# Reshaping a minibinder at the surface of Cas2

The starting design was a helical minibinder of 94 residues, modelled against the CRISPR-associated protein Cas2 from Alcaligenaceae.

Target sequence: MAVTFFLAFELCSGNAEKHLALYDELDRLGAQRALRSFWWVKLEDFTSTTFRTYIKQFLDEQDRVFIIKNGGWAAFRPETNPLDN

Starting binder sequence: SIRTDEDLDRLAARVAGKYPSKVMRSFTTNLRYTFERLGGGSAAVLPSLADLADSLVADLQDPNAITKDPDDDPADRPKDRARAAELARRLRAA

Backbone model:
């Protein structure tokens, strides 16, 4: 069963190569941008911990990420809607 | 040797044991996704998979890695760290 995850990140390191790789991987996973640095993705067989570990491959020590497994949310005028398939 | 998704799954299952935590079961998905992203099919990617397993070991004991998820039971973390470390060791030896 697929679960929706939300990601918020701050890319503080200036490592453009890693950050482009992050965006490429998010696109490959089918993730979509809801806000500038707030994305959502539907994944099977991840936990919040293992998804954080997966995303950290594309981050440097200065970068930050917050991952939320969907338990309830609300948005106003998001760029994409996680309820759409 | 580890050449296919099935080889990787077999190794991961062997390390995870009979009743793995949800974190350890989920981590096999991390390994598969990374294996496929790197092109798969060769031993050349195994050091990167081992690095990913070491990253999980570090994450599970990092005070800056804060988690609140019913699928991540803190009681499992010592065993999960040991299993992730063993997995890293086997991936480098394979």
């Amino acid at each position: 069963m697929a679960v929706t995850f939300f990601l918020a990140f701050e890319l503080c390191s200036g490592n453009a190569e890693k950050h482009l790789a992050l965006y490429d991987e998010l696109d490959r996973l089918g993730a979509q941008r809801a806000l500038r640095s707030f994305w959502w993705v539907k994944l099977e067989d991840f936990t919040s911990t293992t998804f954080r570990t997966y995303i950290k491959q594309f981050l440097d020590e200065q970068d930050r990420v917050f991952i939320i497994k969907n338990g309830g949310w609300a948005a106003f005028r998001p760029e994409t809607n996680p309820l759409d398939n | 040797s580890i050449r296919t998704d099935e080889d990787l799954d077999r190794l991961a299952a062997r390390v995870a044991g009979k009743y793995p935590s949800k974190v350890m079961r989920s981590f096999t998905t991390n390994l598969r996704y990374t294996f496929e992203r790197l092109g798969g099919g060769s031993a050349a990617v195994l050091p990167s998979l081992a690095d990913l397993a070491d990253s999980l070991v570090a994450d599970l004991q990092d005070p800056n890695a804060i988690t609140k998820d019913p699928d991540d039971d803190p009681a499992d973390r010592p065993k999960d760290r040991a299993r992730a470390a063993e997995l890293a060791r086997r991936l480098r030896a394979a």

Nothing was tested at the bench: all structures and all effects on binding are computed.

The binder's helix 2 lay across a Cas2 loop and neighboring helices. Its S26 and N30 formed hydrogen bonds around the target's D45, T47 and T50, while its Y33 rested against the target's L29, F46 and Y54. From helix 3, L52 met Cas2 Q57, and D59 paired with Cas2 R52 and K56. The binder's following loop presented D69 and D71 to Cas2 K69.

Each mutant was built on the best design so far and compared with it. Below, target residues are marked as such, and all others belong to the binder.

## Helix 2, helix 3 and the loop

The first mutant, R37->Q + L56->W + D59->E, had a looser predicted hold on the target. In helix 2, R37 had lain against Cas2 E25 and F58 and hydrogen-bonded to Cas2 Q57. In helix 3, L56 had only grazed the target, while D59 made salt bridges. Losing a positive charge, adding a bulky ring or lengthening the acid could each have interfered, but the mutant could not be placed reliably, and it was dropped.

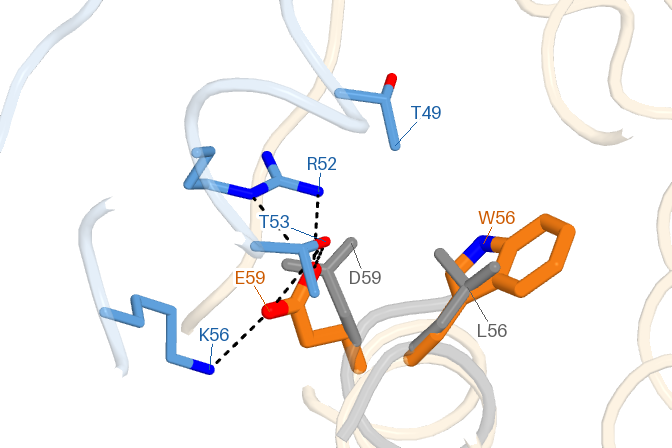
D59->E and L56->W near Cas2 T49, R52, T53 and K56, with old side chains in gray, new ones in orange and target residues in blue. Dashes in these pictures mark polar contacts in a single prediction; the discussion ignores those that don't recur across predictions.

When L56->F + A65->L + D71->E was compared with the starting design, its predicted binding was better. In the loop, leucine at 65 leaned on Cas2 R52, which alanine had scarcely reached. E71 kept the contact with Cas2 T47 and the salt bridge to Cas2 K69, and F56 touched the target only lightly. Nearby, D59 gave up its salt bridge to Cas2 R52 but gained a hydrogen bond to Cas2 T53. Fuller packing may have helped, though no single mutation can take the credit. All three were carried forward.

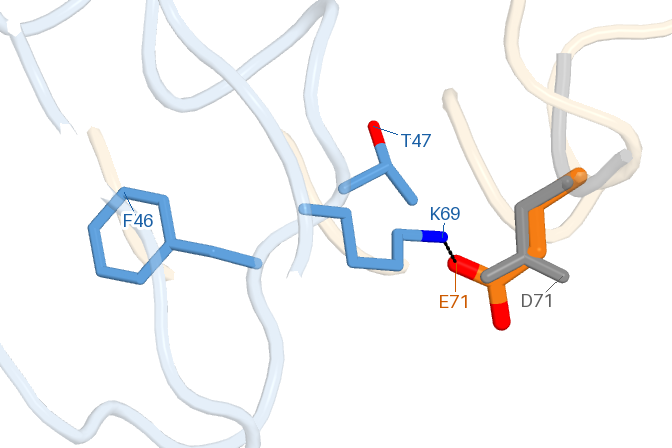
D71->E beside Cas2 F46, T47 and K69.

With S26->N + T29->K + R37->S, the modelled complex seemed far more loosely bound. All three sit in helix 2, where S26 and T29 had hydrogen-bonded to the backbone of the Cas2 loop. Such close approaches may leave little room for longer side chains, and serine lacks the reach of R37. No dependable structure emerged to test these ideas, and the mutant was discarded.

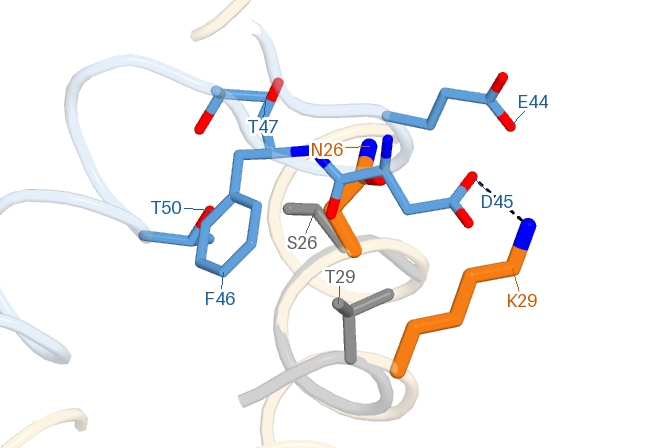
S26->N and T29->K near Cas2 D45, F46, T47 and T50.

L52->S + L65->Y + D72->T was predicted to reduce affinity and was not kept. L52 had rested on Cas2 Q57, while in the loop L65 lay against Cas2 R52 and D72 hydrogen-bonded to Cas2 T49. The mutations shrank one packing residue, enlarged another and removed a charge. With the binder's position uncertain, their effects could not be separated.

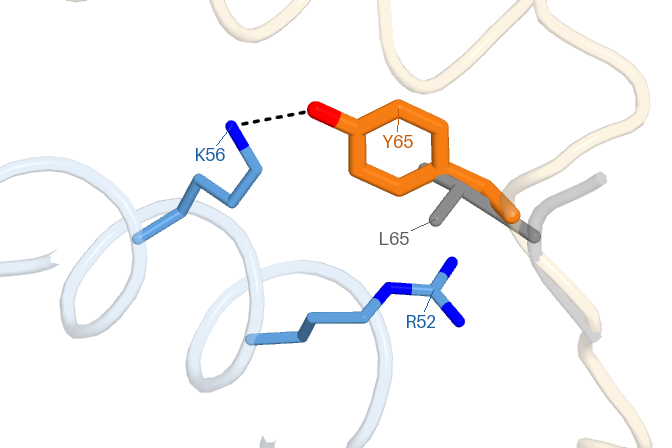
L65->Y beside Cas2 R52 and K56.

## Around Cas2 Q57 and the threonine patch

The computed outcome of L52->E for engagement of the target was an improvement. Leucine had simply leaned on Cas2 Q57, whereas glutamate formed a hydrogen bond with it, and N30 also gained contact with Cas2 F46. A glutamine amide offers hydrogens that a carboxylate can accept and a hydrocarbon cannot, which plausibly explains the gain. E52 joined the best design so far.

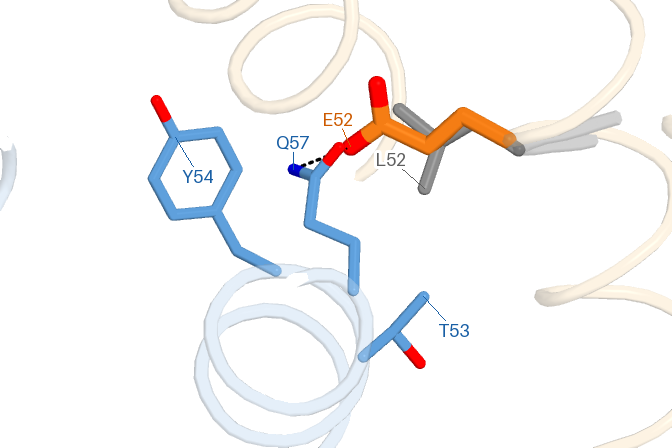
L52->E near Cas2 T53, Y54 and Q57.

Modeling suggested that, upon N30->D + Y33->L + L60->V, the binder lost much of its affinity. N30 and Y33 had covered the target's aromatic F46 and Y54, while L60 in helix 3 hardly reached Cas2 T49. Aspartate lacks asparagine's hydrogen-bond donor, and leucine offers less surface than tyrosine. Either might matter, but there was no trustworthy placement to inspect. The mutant was set aside.

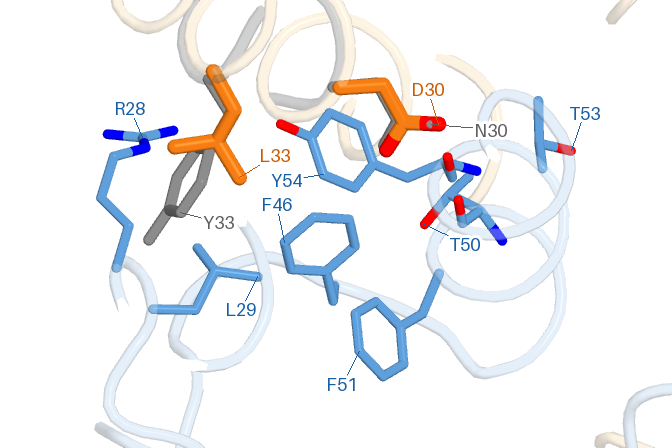
Y33->L and N30->D near Cas2 L29, F46, T50 and Y54.

The combination S26->F + F27->Q + R37->Y, all in helix 2, left the predicted grip much looser. Phenylalanine cannot reproduce the side-chain hydrogen bonding of S26 and might crowd the Cas2 loop. F27 had only brushed the target, but R37 by now made a salt bridge with Cas2 E25, which tyrosine cannot supply. The modelled arrangement was too uncertain to assign blame, and none of the three was kept.

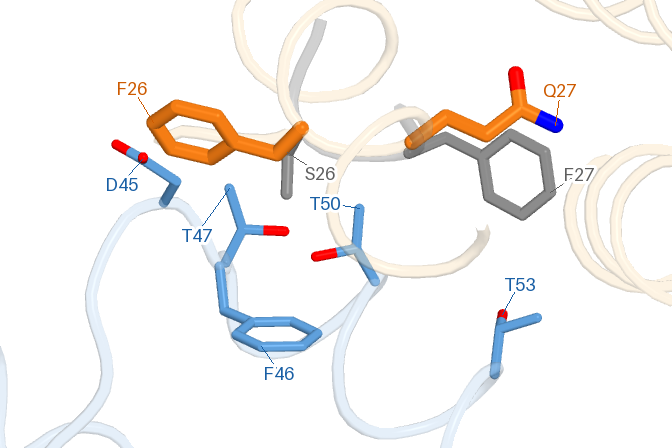
S26->F and F27->Q near Cas2 D45, F46, T47, T50 and T53.

Set against the best design so far, V23->I was predicted to bind better and was adopted. This helix 2 valine had rested on Cas2 T49, and isoleucine made light contact across Cas2 T47, T49 and T50. Meanwhile, D69 exchanged its hydrogen bond to the side chain of Cas2 S48 for bonds to Cas2 T47 and T49. The benefit may have come from this neighboring adjustment, since the isoleucine itself was not closely packed.

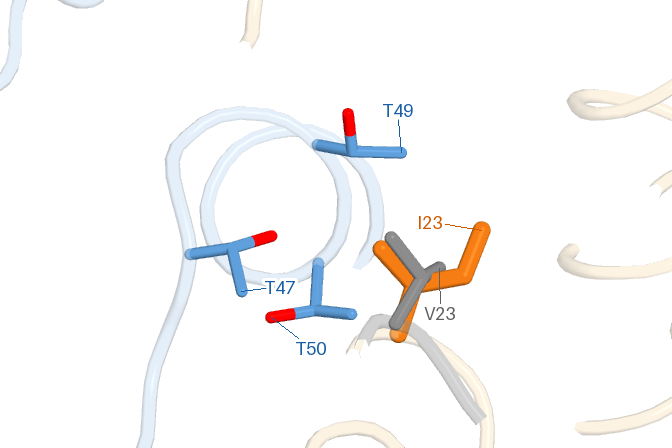
V23->I beside Cas2 T47, T49 and T50.

## Position 37 and the surrounding scaffold

With R37->Q + D59->N + L65->Y, the predicted complex appeared much less tightly bound. The neutral amides removed the charges that had paired R37 with Cas2 E25 and D59 with Cas2 K56, and tyrosine replaced the leucine lying against Cas2 R52. Lost charge pairing is a reasonable suspect, although the binder found no convincing position. The mutant was dropped.

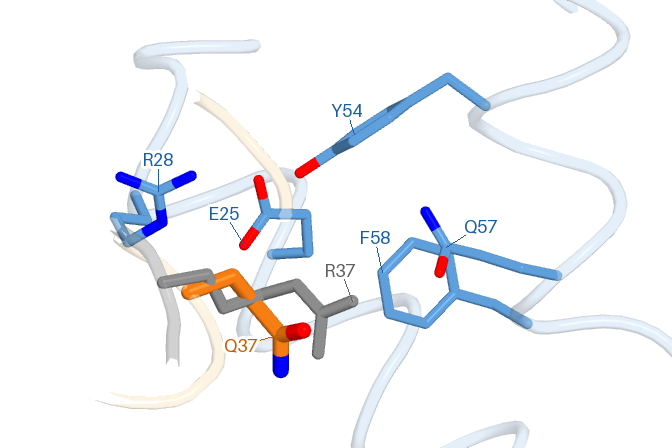
R37->Q near Cas2 E25, R28, Y54, Q57 and F58.

R37->N alone was an affinity-reducing mutation in the model. Asparagine still touched and hydrogen-bonded to Cas2 E25, but the salt bridge was gone, as were the contacts with Cas2 Q57 and F58. A new salt bridge between E36 and Cas2 R28 did not make up the difference. The shorter side chain apparently could not span this site, so R37 stayed.

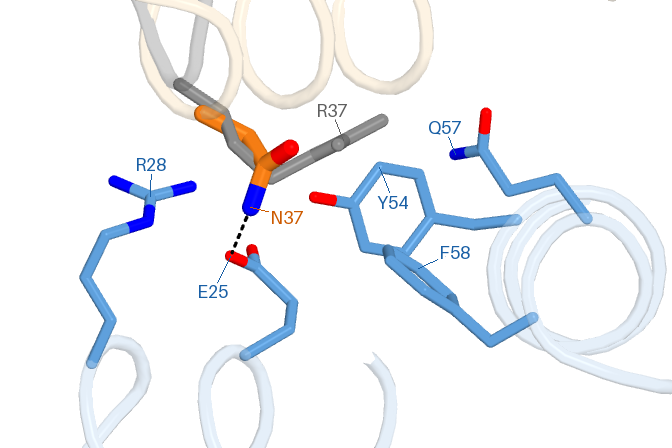
R37->N near Cas2 E25, R28, Y54, Q57 and F58.

E6->D brought essentially no change in predicted engagement. Neither acid at this helix 1 position made lasting contact with the target, and the charge was conserved. The hydrogen bond from T34 to Cas2 Q57 disappeared without evident cost. E6 was retained.

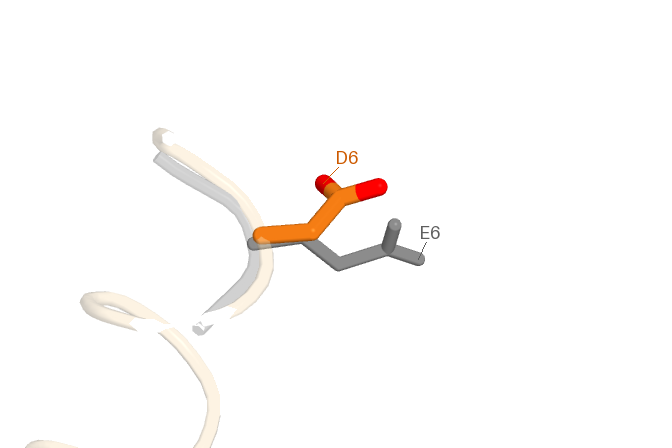
E6->D, with no target residue close enough to be drawn.

Modeling indicated that the binder gained affinity with M24->S + T34->S + R83->I. In helix 2, serine at 34 preserved the threonine's hydrogen bond to Cas2 Q57, and the nearby R37 gained one to Cas2 Y54. Position 24 in the same helix and position 83 in helix 4 had no consistent target contact before or after. The new bond may have contributed, but which mutation mattered is unknown. All three went forward.

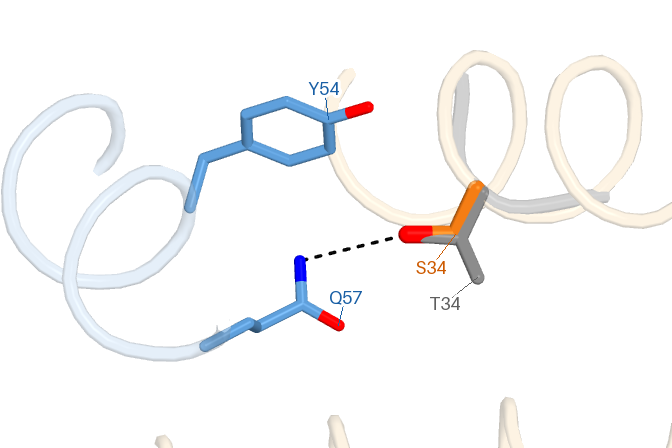
T34->S beside Cas2 Y54 and Q57.

After V45->T, the predicted hold was about as tight as before. This helix 3 position stayed clear of the target with either residue, and threonine has nearly the shape of valine, so little effect is unsurprising. V45 remained.

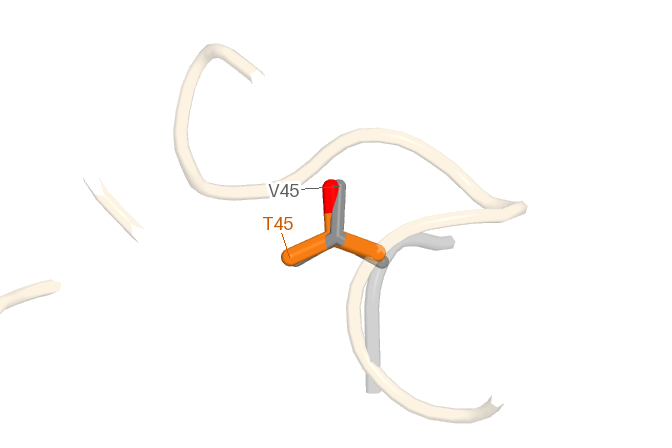
V45->T, with no target residue close enough to be drawn.

## The flanks of the interface and the outer helices

The E52->L + D76->N + I83->F mutant was judged far worse in computed binding. Leucine lay against Cas2 T53 and Q57 but could not keep the glutamate's hydrogen bond, while the helix 4 positions, 76 and 83, stayed out of contact. Some packing appeared elsewhere, yet T29 lost its bond to the backbone of Cas2 D45, and R37 its bond to Cas2 Y54. The result agreed with the earlier preference for glutamate at 52, though the other mutations may share the blame. It was discarded.

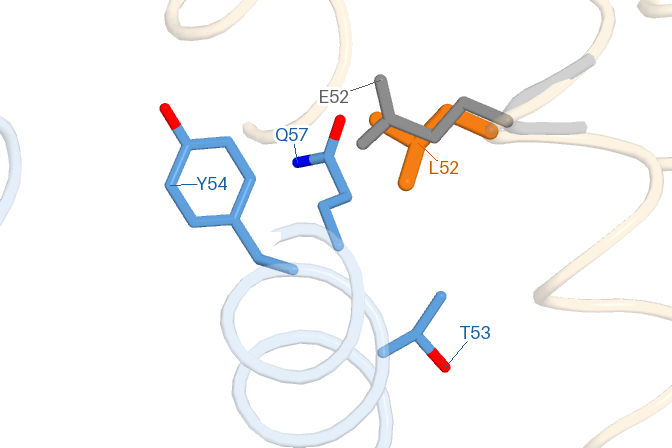
E52->L near Cas2 T53, Y54 and Q57.

With I23->R, the complex was expected to be far more loosely bound. Isoleucine had by now settled against Cas2 T47 and T49, whereas arginine only skimmed Cas2 T47 and T50. S26 lost its hydrogen bonds to the backbone of Cas2 T47 and to Cas2 T50, and new contacts elsewhere did not compensate. A long, charged side chain seemed to unsettle a patch that accommodated compact hydrophobic ones. I23 was kept.

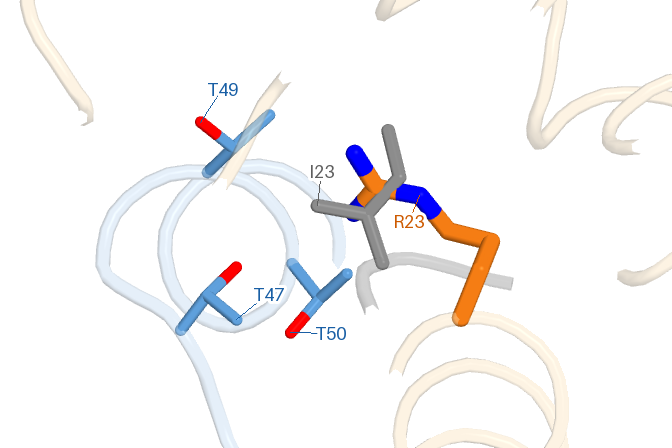
I23->R beside Cas2 T47, T49 and T50.

D5->L was predicted to enhance affinity and was carried forward. It removed a negative charge from helix 1, but neither side chain made steady contact with the target, and S34 even lost its hydrogen bond to Cas2 Q57. The contacts do not explain this gain.

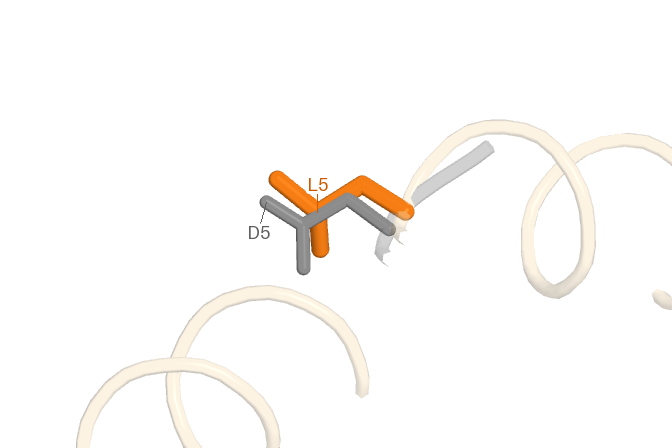
D5->L, with no target residue close enough to be drawn.

The outcome of R37->Q on its own was a loss of predicted engagement. Glutamine still lay against Cas2 E25 and F58 and relieved the closeness of like charges between R37 and Cas2 R28. However, it lacked arginine's hydrogen bonds to Cas2 Y54 and Q57, and the return of the bond from S34 to Cas2 Q57 was not enough. As with asparagine, reach and hydrogen bonding appeared to matter, so R37 stayed.

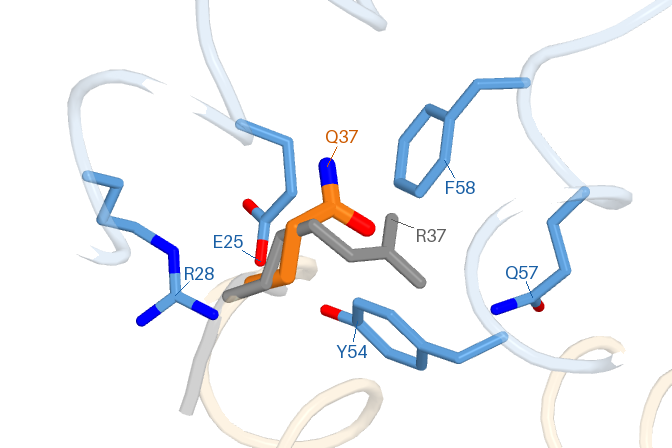
R37->Q near Cas2 E25, R28, Y54, Q57 and F58.

Modeling suggested a large loss of affinity upon E52->I. Glutamate had both rested on Cas2 Q57 and hydrogen-bonded to it, while isoleucine hardly reached it. As in the E52->L combination, the bonds from T29 to the backbone of Cas2 D45 and from R37 to Cas2 Y54 also vanished. This suggests that glutamate helped to seat the wider interface, and it was retained.

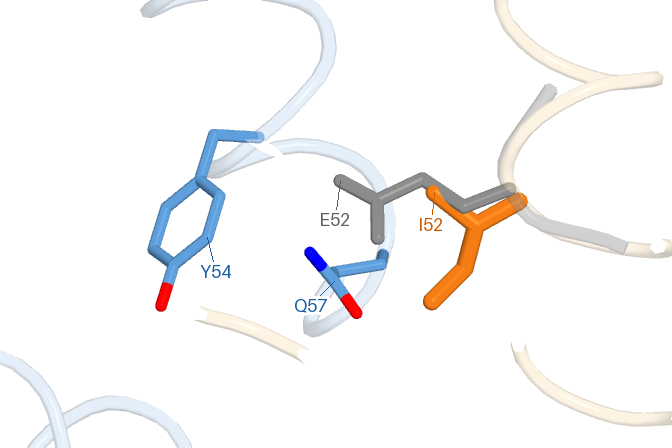
E52->I beside Cas2 Y54 and Q57.

## The interface as a whole

The best design overall carried D5->L + V23->I + M24->S + T34->S + L52->E + L56->F + A65->L + D71->E + R83->I. It was predicted to bind far better than the starting design, with a confidently modelled interface.

Final binder sequence: SIRTLEDLDRLAARVAGKYPSKISRSFTTNLRYSFERLGGGSAAVLPSLADEADSFVADLQDPNLITKDPEDDPADRPKDRAIAAELARRLRAA

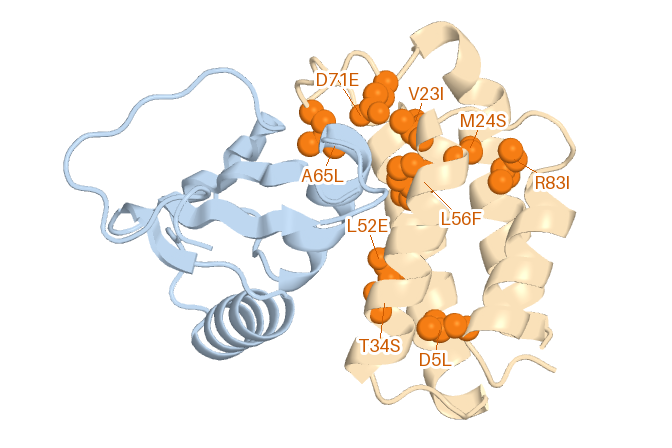
The whole final complex, with Cas2 in pale blue, the binder in pale orange and side chains that differ from the start as orange spheres.

The predictions favor a helix 2 that fits closely against the Cas2 loop, with small hydroxyl-bearing residues at 26 and 29, asparagine at 30, and tyrosine at 33 covering the target's L29, L43, F46 and Y54. These positions were changed only in combinations, all predicted to bind much worse, so their individual needs remain inferred.

Single mutations gave clearer guidance. The predictions favor isoleucine at 23 against Cas2 T49, glutamate at 52 to hydrogen-bond with Cas2 Q57, and arginine at 37, long enough to lie along Cas2 E25 and F58 while bonding to Cas2 Y54 and Q57.

Less directly, they support F56 against Cas2 T50 and T53, L65 against Cas2 R52, and acidic residues facing the target's lysines, with D59 at Cas2 K56 and E71 at Cas2 K69. The loop's D69 and D72 add hydrogen bonds around Cas2 T49. The models argue against arginine at 23, shorter neutral side chains at 37, hydrophobic ones at 52 and, more tentatively, added bulk at 26.